User: How does an antibody grip a surface where charged glutamates lie among small polar and greasy side chains? The target is a bacterial Rieske domain-containing protein.

Target sequence: MSEYTKVASLSELSSGEMKMVTVDEEDILLANVGGTIHAVSDLCSHADASLSDGYIEEGEVECPLHGSRFNLATGEALNLPADEPLKVYEIKVEGDDILVRIT

Starting Fv: VH: QVQLVQSGAEVKKPGASVKVSCKASGYTFTSHRIHWVRQAPGQGLEWIGYINPNYGSTYYNQKFKNRVTMTRDTSTSTAYMELSRLRSEDTAVYYCARYDLIESASVAIFAIWGQGTTLTVSS VL: DIQMTQSPSSLSASVGDRVTITCKASQSITINYIKFLNWYQQKPGKAPKLLIYAASTLQSGVPSRFSGSGSGTDFTLTISPVQAEDFATYYCQQTVRAPRTFGAGTKLELK

Predicted starting complex, target first:
């Protein structure tokens, strides 16, 4: 059976936008970067802050609380105070459907 | 027209420090991280770390974190790397390189490099 | 840290030959089908020059005789046909996370 779950529609997430979705009690940040959809944990790895409340710049998301940045494709923490990567979710786009694999 | 121009060759004794400069031109200096990479004679490339020139934050390779300091001066569009407590094995060419994130491919590249600064550490 | 193992360390070729250089990562550097592997060419006394990014995409101005392939941990750079200006050292690099790590290099020499 499919391990992927539909979490959003592509039409509701334009380039440069992000949104939080919840699947199986995991909060997932979806981001559209130049037409590529990325999915990472919405929780900043340093602090209890929602990354969807921050902003995207050039494939990176900035945490609104302490300004840590993360690479949206790899989850890499790019500056202190965050030093642990975000969980990166496997993602698939089928037509207008954004699908994420929870593992 | 995008350029990184580095300071000239240095000769140092063991235990000294060196500060290498990397002057950027042709683009907005604060919009791209500057990475530092070195190459010992006849050897490969070794990544040292980077600075984000917008807010001065740094990330260092663990190998160097007790001996390296990266800074910048936004008024002169110049990044600096200082390496202290020099040893003979620090003899290398030191490069600065501009970090570019290619959004369409979602990968980072180093397409723009300085010319390199030769450091010789000898007693 | 992600280690990058490059082979061979050197090889000899004639103009017109096909050569293949391999690069192996200590763990997968492919995430969501994105391949975080770049190739650089370096000539003596010069800074590295980017050839290929994302395993297979040619940088602007790079001739089509250069090609790259691979996924997961195993990647190759192919030069076919080798030209006189291609005698240089070639490096792979992962760009998943810090520390950025390079292969030890492959020196391509004129036979």
């Amino acid at each position: 059976m499919s391990e992927y779950t539909k979490v959003a529609s592509l039409s509701e997430l334009s380039s440069g936008e992000m949104k939080m979705v919840t699947v199986d009690e995991e909060d997932i940040l979806l981001a559209n970067v130049g037409g590529t959809i990325h999915a990472v944990s919405d929780l900043c790895s340093h602090a209890d802050a929602s990354l969807s409340d921050g902003y995207i710049e050039e494939g990176e998301v900035e945490c609104p609380l302490h300004g840590s940045r993360f690479n949206l494709a790899t989850g890499e923490a790019l500056n202190l105070p965050a030093d642990e990567p975000l969980k990166v979710y496997e993602i698939k786009v089928e037509g207008d459907d954004i699908l994420v694999r929870i593992t | 027209q995008v350029q990184l121009v580095q300071s000239g060759a240095e000769v140092k004794k063991p235990g000294a420090s060196v500060k290498v400069s990397c002057k950027a031109s042709g683009y907005t200096f604060t919009s791209h991280r500057i990475h530092w990479v070195r190459q010992a004679p006849g050897q490969g490339l070794e990544w040292i770390g980077y600075i984000n020139p917008n807010y001065g934050s740094t990330y260092y390779n663990q190998k160097f974190k007790n001996r390296v300091t990266m800074t910048r001066d936004t008024s002169t569009s110049t990044a600096y790397m200082e390496l202290s407590r020099l040893r003979s094995e620090d003899t290398a060419v030191y490069y600065c390189a501009r970090y570019d994130l290619i959004e369409s491919a979602s990968v980072a590249i180093f397409a723009i490099w300085g010319q390199g600064t030769t450091l010789t550490v000898s007693s | 840290d992600i280690q990058m193992t490059q082979s061979p360390s050197s090889l000899s070729a004639s103009v017109g030959d096909r050569v293949t250089i391999t690069c192996k990562a200590s763990q997968s550097i492919t995430i969501n089908y994105i391949k975080f592997l770049n190739w650089y060419q370096q000539k003596p006394g010069k800074a590295p020059k980017l050839l290929i990014y994302a395993a297979s995409t040619l940088q602007s101005g790079v001739p089509s005789r250069f090609s790259g392939s691979g996924s997961g941990t195993d990647f190759t750079l192919t030069i076919s046909p080798v030209q006189a200006e291609d005698f240089a050292t070639y490096y792979c690099q992962q760009t998943v996370r810090a520390p950025r790590t390079f292969g030890a290099g492959t020196k391509l020499e004129l036979k």

Reply: It has to compensate for the water it displaces from polar groups while fitting the shape between them. All structures and binding outcomes here are computed, not measured. Numbering runs sequentially along each chain; binder residues carry HC (heavy chain) or LC (light chain), and unprefixed residues are the target's. Each candidate is compared with the template, the best design so far.

User: The starting Fv has no reliable pose to show what HC Leu101 touches. Does HC Leu101Tyr bind more tightly?

Reply: Yes, far more tightly in the prediction, and it becomes the template. This CDR-H3 tyrosine rests against Glu58 and Gly59. A flat ring probably suits the backbone that glycine leaves exposed.

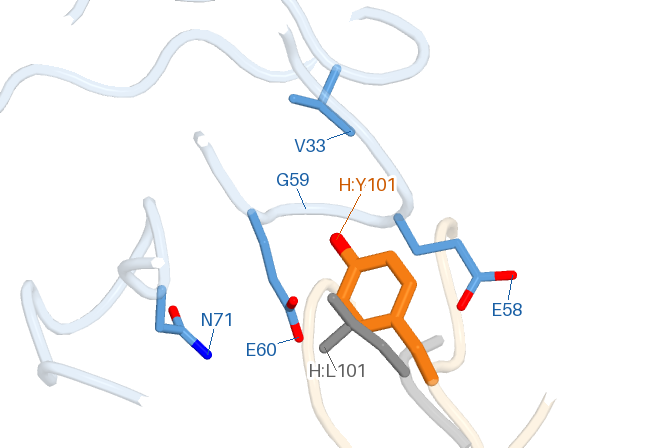
HC Leu101Tyr near Glu58 and Gly59, with the old side chain gray, the new one orange and target residues blue. These views use one predicted model apiece and draw its polar contacts as dashes; the text follows the consensus of the predictions, so the two can differ.

User: Is HC Tyr101Ile, replacing that ring on Glu58 and Gly59, a gain-of-binding mutation?

Reply: No, a large loss is predicted. Isoleucine contacts Glu60 instead, and although HC Ser106 gains a hydrogen bond to His38, the branched side chain seems a poor substitute for a ring.

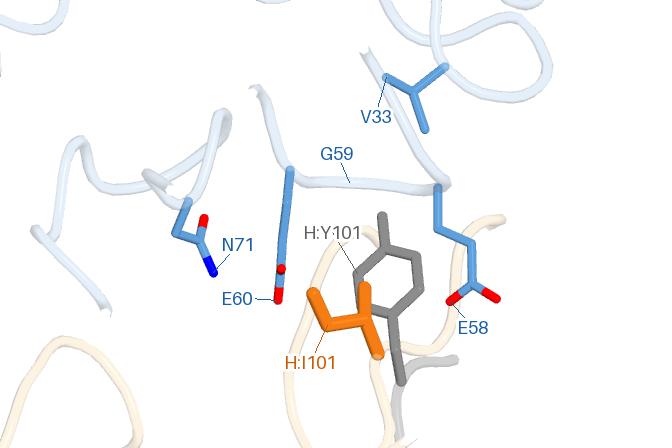
HC Tyr101Ile with Glu58, Gly59 and Glu60.

User: HC Arg33 in CDR-H1 forms a salt bridge with Glu60, close to like-charged Arg69. LC Ala98 in CDR-L3 has a backbone hydrogen bond to Glu76. Would HC Arg33Asp/LC Ala98His hold more firmly?

Reply: No, far less firmly by prediction, with no dependable pose. Aspartate may repel Glu60, but neither mutation can be blamed alone.

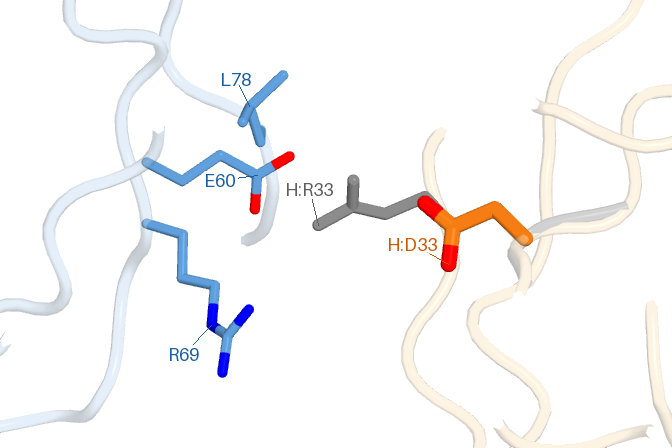
HC Arg33Asp laid onto the template's pose, with Glu60 and Arg69.

User: In CDR-L3, LC Val96 touches Thr74 and makes a backbone hydrogen bond to it, while LC Arg100 salt-bridges Glu76. What would you expect from LC Val96Ile/Arg100Tyr?

Reply: Expect roughly unchanged binding, so the template stays. Isoleucine keeps only the packing, tyrosine touches and hydrogen-bonds Glu76, and LC Arg97 loses its contact there. The new interactions may offset the lost ones.

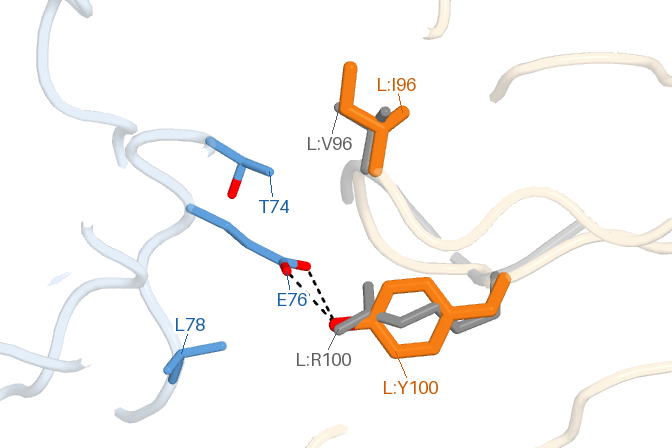
LC Val96Ile/Arg100Tyr with Thr74 and Glu76.

User: LC Arg97 leans on Glu76, the salt-bridge partner of LC Arg100. After LC Arg97Lys/Arg100Phe, how well does the Fv bind?

Reply: About as well as before, the prediction says. Lysine keeps the contact and phenylalanine only grazes Glu76, suggesting that this salt bridge is dispensable.

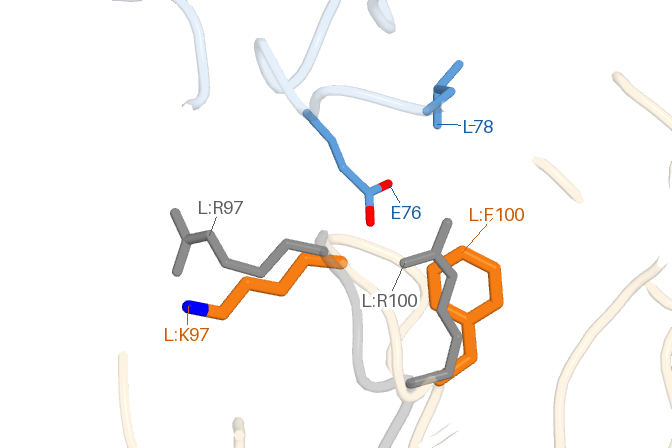
LC Arg97Lys/Arg100Phe with Glu76 and Leu78.

User: HC Tyr101 covers Glu58 and Gly59, while HC Ser106 just brushes Thr36, His38 and Ala73. Does HC Tyr101Leu/Ser106Asn bind more tightly than the template?

Reply: No, computed binding is much weaker. Leucine meets Gly59 and Glu60, and asparagine packs and hydrogen-bonds with Thr36 and His38. Losing the ring is the likely cause, since leucine also fares poorly in the starting Fv.

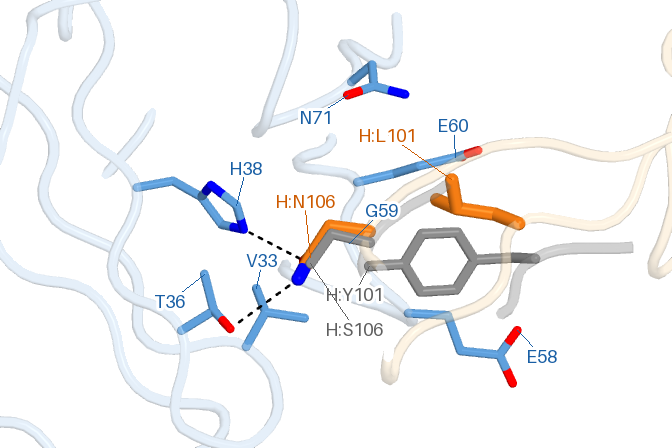
HC Tyr101Leu/Ser106Asn with Thr36, His38, Gly59 and Glu60.

User: LC Asn32 in CDR-L1 hydrogen-bonds to the backbone of Tyr89 and Ile91. Should LC Asn32Tyr count as a gain?

Reply: No, it is predicted to lose much of its binding, and no trustworthy pose emerges. Tyrosine probably cannot reproduce the short amide's bonds.

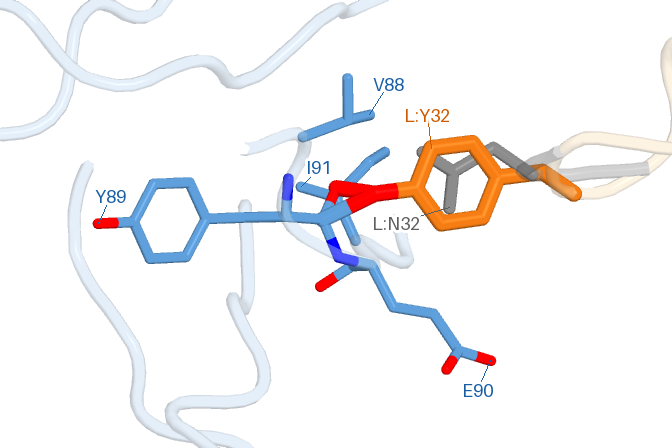
LC Asn32Tyr with Tyr89, Glu90 and Ile91.

User: Would LC Asn32Lys, replacing the same backbone-binding amide, give a firmer hold?

Reply: No, the modelled hold is far weaker, again without a settled pose. Even with Glu90 nearby, positive charge apparently cannot replace the amide's hydrogen-bonding geometry.

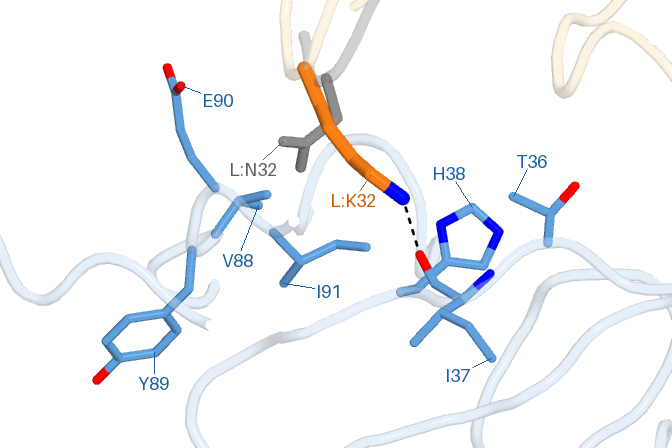
LC Asn32Lys with Tyr89, Glu90 and Ile91.

User: HC Ser57 in CDR-H2 scarcely reaches Asn79. What should I expect from HC Ser57Asp?

Reply: Expect stronger binding, probably; this candidate becomes the template. Aspartate sits against Asn79, perhaps helped by its longer reach.

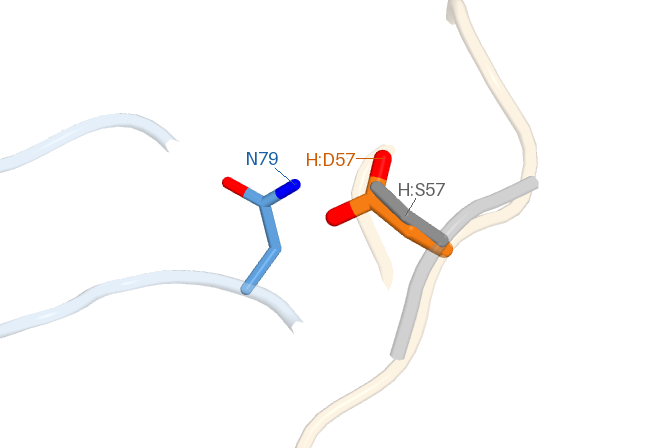
HC Ser57Asp with Asn79.

User: HC Tyr101 still lies on Glu58 and Gly59. How well does this new template bind after HC Tyr101Ile?

Reply: Far less well, as computed. Isoleucine hardly reaches Glu58 and Glu60, and HC Glu103 comes away from Gly34. The ring may help seat the surrounding loop.

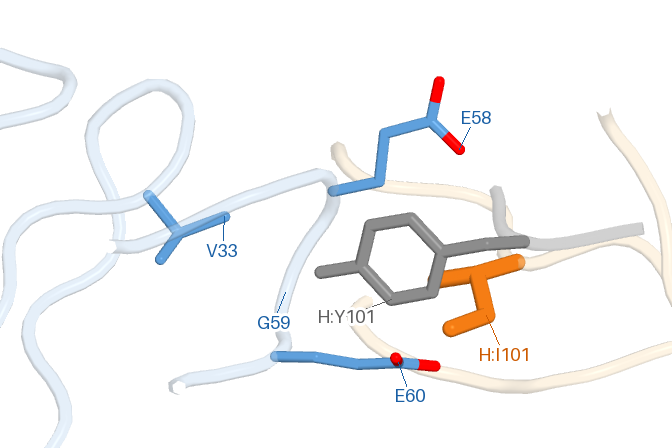
HC Tyr101Ile with Val33, Glu58, Gly59 and Glu60.

User: LC Val96Leu/Arg100Tyr changes the valine on Thr74 and the arginine paired with Glu76. Is binding tighter?

Reply: No, it is predicted to be about as tight, and the template stands. Leucine touches Thr74 without the backbone bond, tyrosine packs and hydrogen-bonds with Glu76, and LC Ile31 leaves Thr74. Gains and losses plausibly cancel.

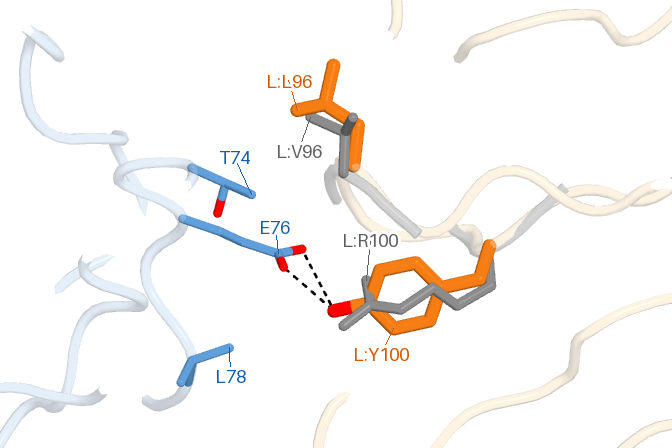
LC Val96Leu/Arg100Tyr with Thr74 and Glu76.

User: LC Phe36 in CDR-L1 lies against Ala73 and Thr74. Does LC Phe36Gln gain binding?

Reply: No, predicted binding falls sharply. Glutamine retains only Thr74, while HC Asp57 loses Asn79 and HC Glu103 loses Gly34. The hydrophobic ring may steady the wider interface.

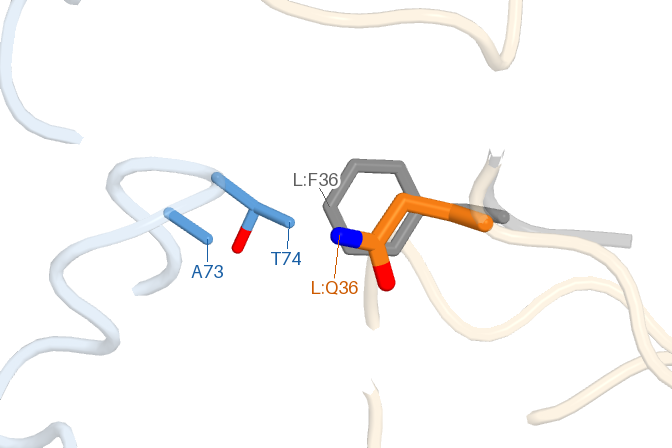
LC Phe36Gln with Ala73 and Thr74.

User: HC Tyr101Phe removes the hydroxyl from the ring on Glu58 and Gly59. Would it hold more firmly?

Reply: No, about as firmly in the prediction, so tyrosine stays. Phenylalanine keeps both contacts and adds Val33, while HC Ser106 hydrogen-bonds to His38. The ring appears to matter more than its hydroxyl.

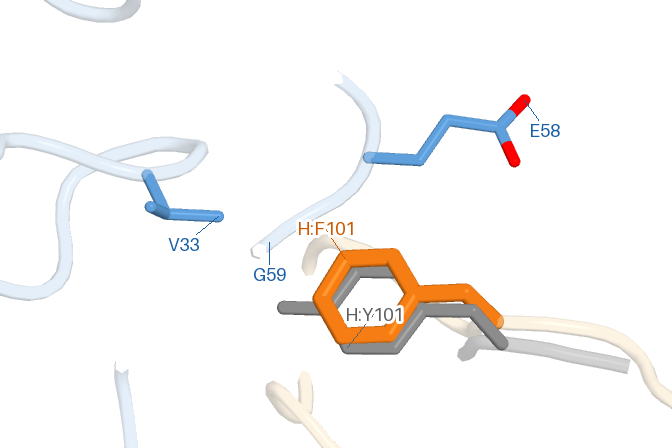
HC Tyr101Phe with Val33, Glu58 and Gly59.

User: HC Ala108 in CDR-H3 has no consistent target contact, and LC Arg100 still salt-bridges Glu76. What would you expect from HC Ala108Tyr/LC Arg100Tyr?

Reply: Expect stronger binding; both mutations enter the template. HC Tyr108 packs and hydrogen-bonds with Glu60, and LC Tyr100 does likewise with Glu76, though LC Val96 loses its packing against Thr74. Earlier candidates containing LC Tyr100 are neutral, but neither mutation appears alone, so the gain belongs to the pair.

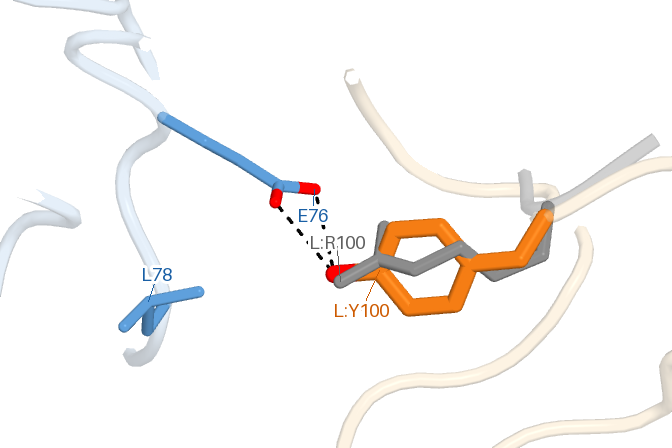
LC Arg100Tyr with Glu76 and Leu78.

User: LC Ile31 in CDR-L1 rests on Thr74. After LC Ile31His, how well does the Fv bind?

Reply: Much less well, according to the prediction. Histidine still touches Thr74, so the contacts do not explain the loss.

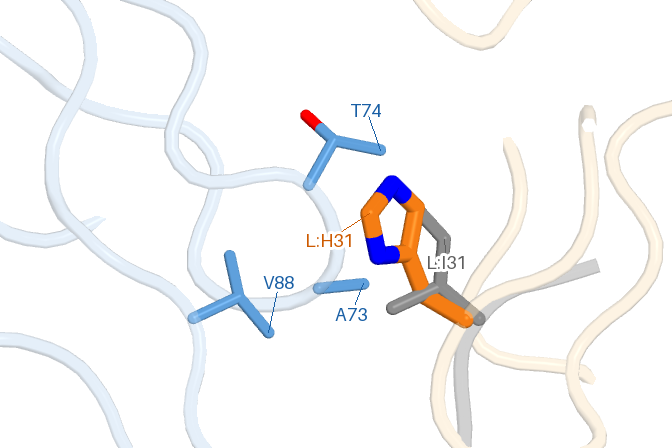
LC Ile31His with Ala73, Thr74 and Val88.

User: Which candidate is best overall?

Reply: The one carrying HC Ser57Asp/Leu101Tyr/Ala108Tyr and LC Arg100Tyr, predicted to bind far better than the start. In its confidently modelled interface, HC Asp57 also forms a salt bridge with Arg69.

Final Fv: VH: QVQLVQSGAEVKKPGASVKVSCKASGYTFTSHRIHWVRQAPGQGLEWIGYINPNYGDTYYNQKFKNRVTMTRDTSTSTAYMELSRLRSEDTAVYYCARYDYIESASVYIFAIWGQGTTLTVSS VL: DIQMTQSPSSLSASVGDRVTITCKASQSITINYIKFLNWYQQKPGKAPKLLIYAASTLQSGVPSRFSGSGSGTDFTLTISPVQAEDFATYYCQQTVRAPYTFGAGTKLELK

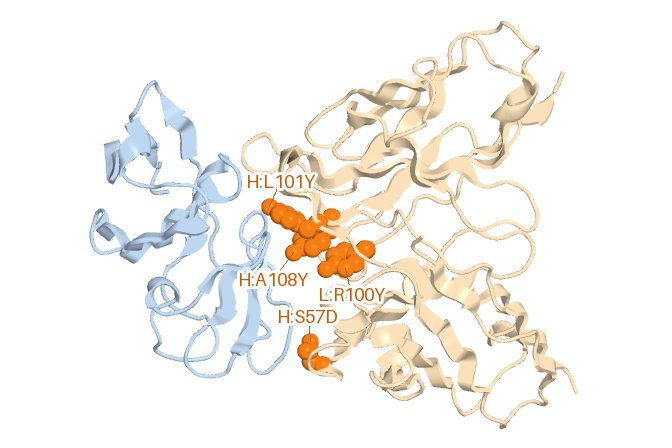
The final complex, with the target pale blue, the binder pale orange and side chains that differ from the start as orange spheres.

User: What does this target want from a binder?

Reply: The predictions favor an aromatic ring at HC 101 over Glu58 and Gly59, asparagine at LC 32 for the backbone of Tyr89 and Ile91, and hydrophobic LC Ile31 and LC Phe36 around Thr74. They also favor aspartate at HC 57 near Asn79 and Arg69, and tyrosines together at HC 108 and LC 100, facing Glu60 and Glu76. LC 96, 97 and 100 tolerate some variation.

They disfavor leucine or isoleucine at HC 101, tyrosine or lysine at LC 32, histidine at LC 31 and glutamine at LC 36. HC Arg33, paired with Glu60, and LC Ala98 seem worth keeping, though that evidence comes only from changing both together.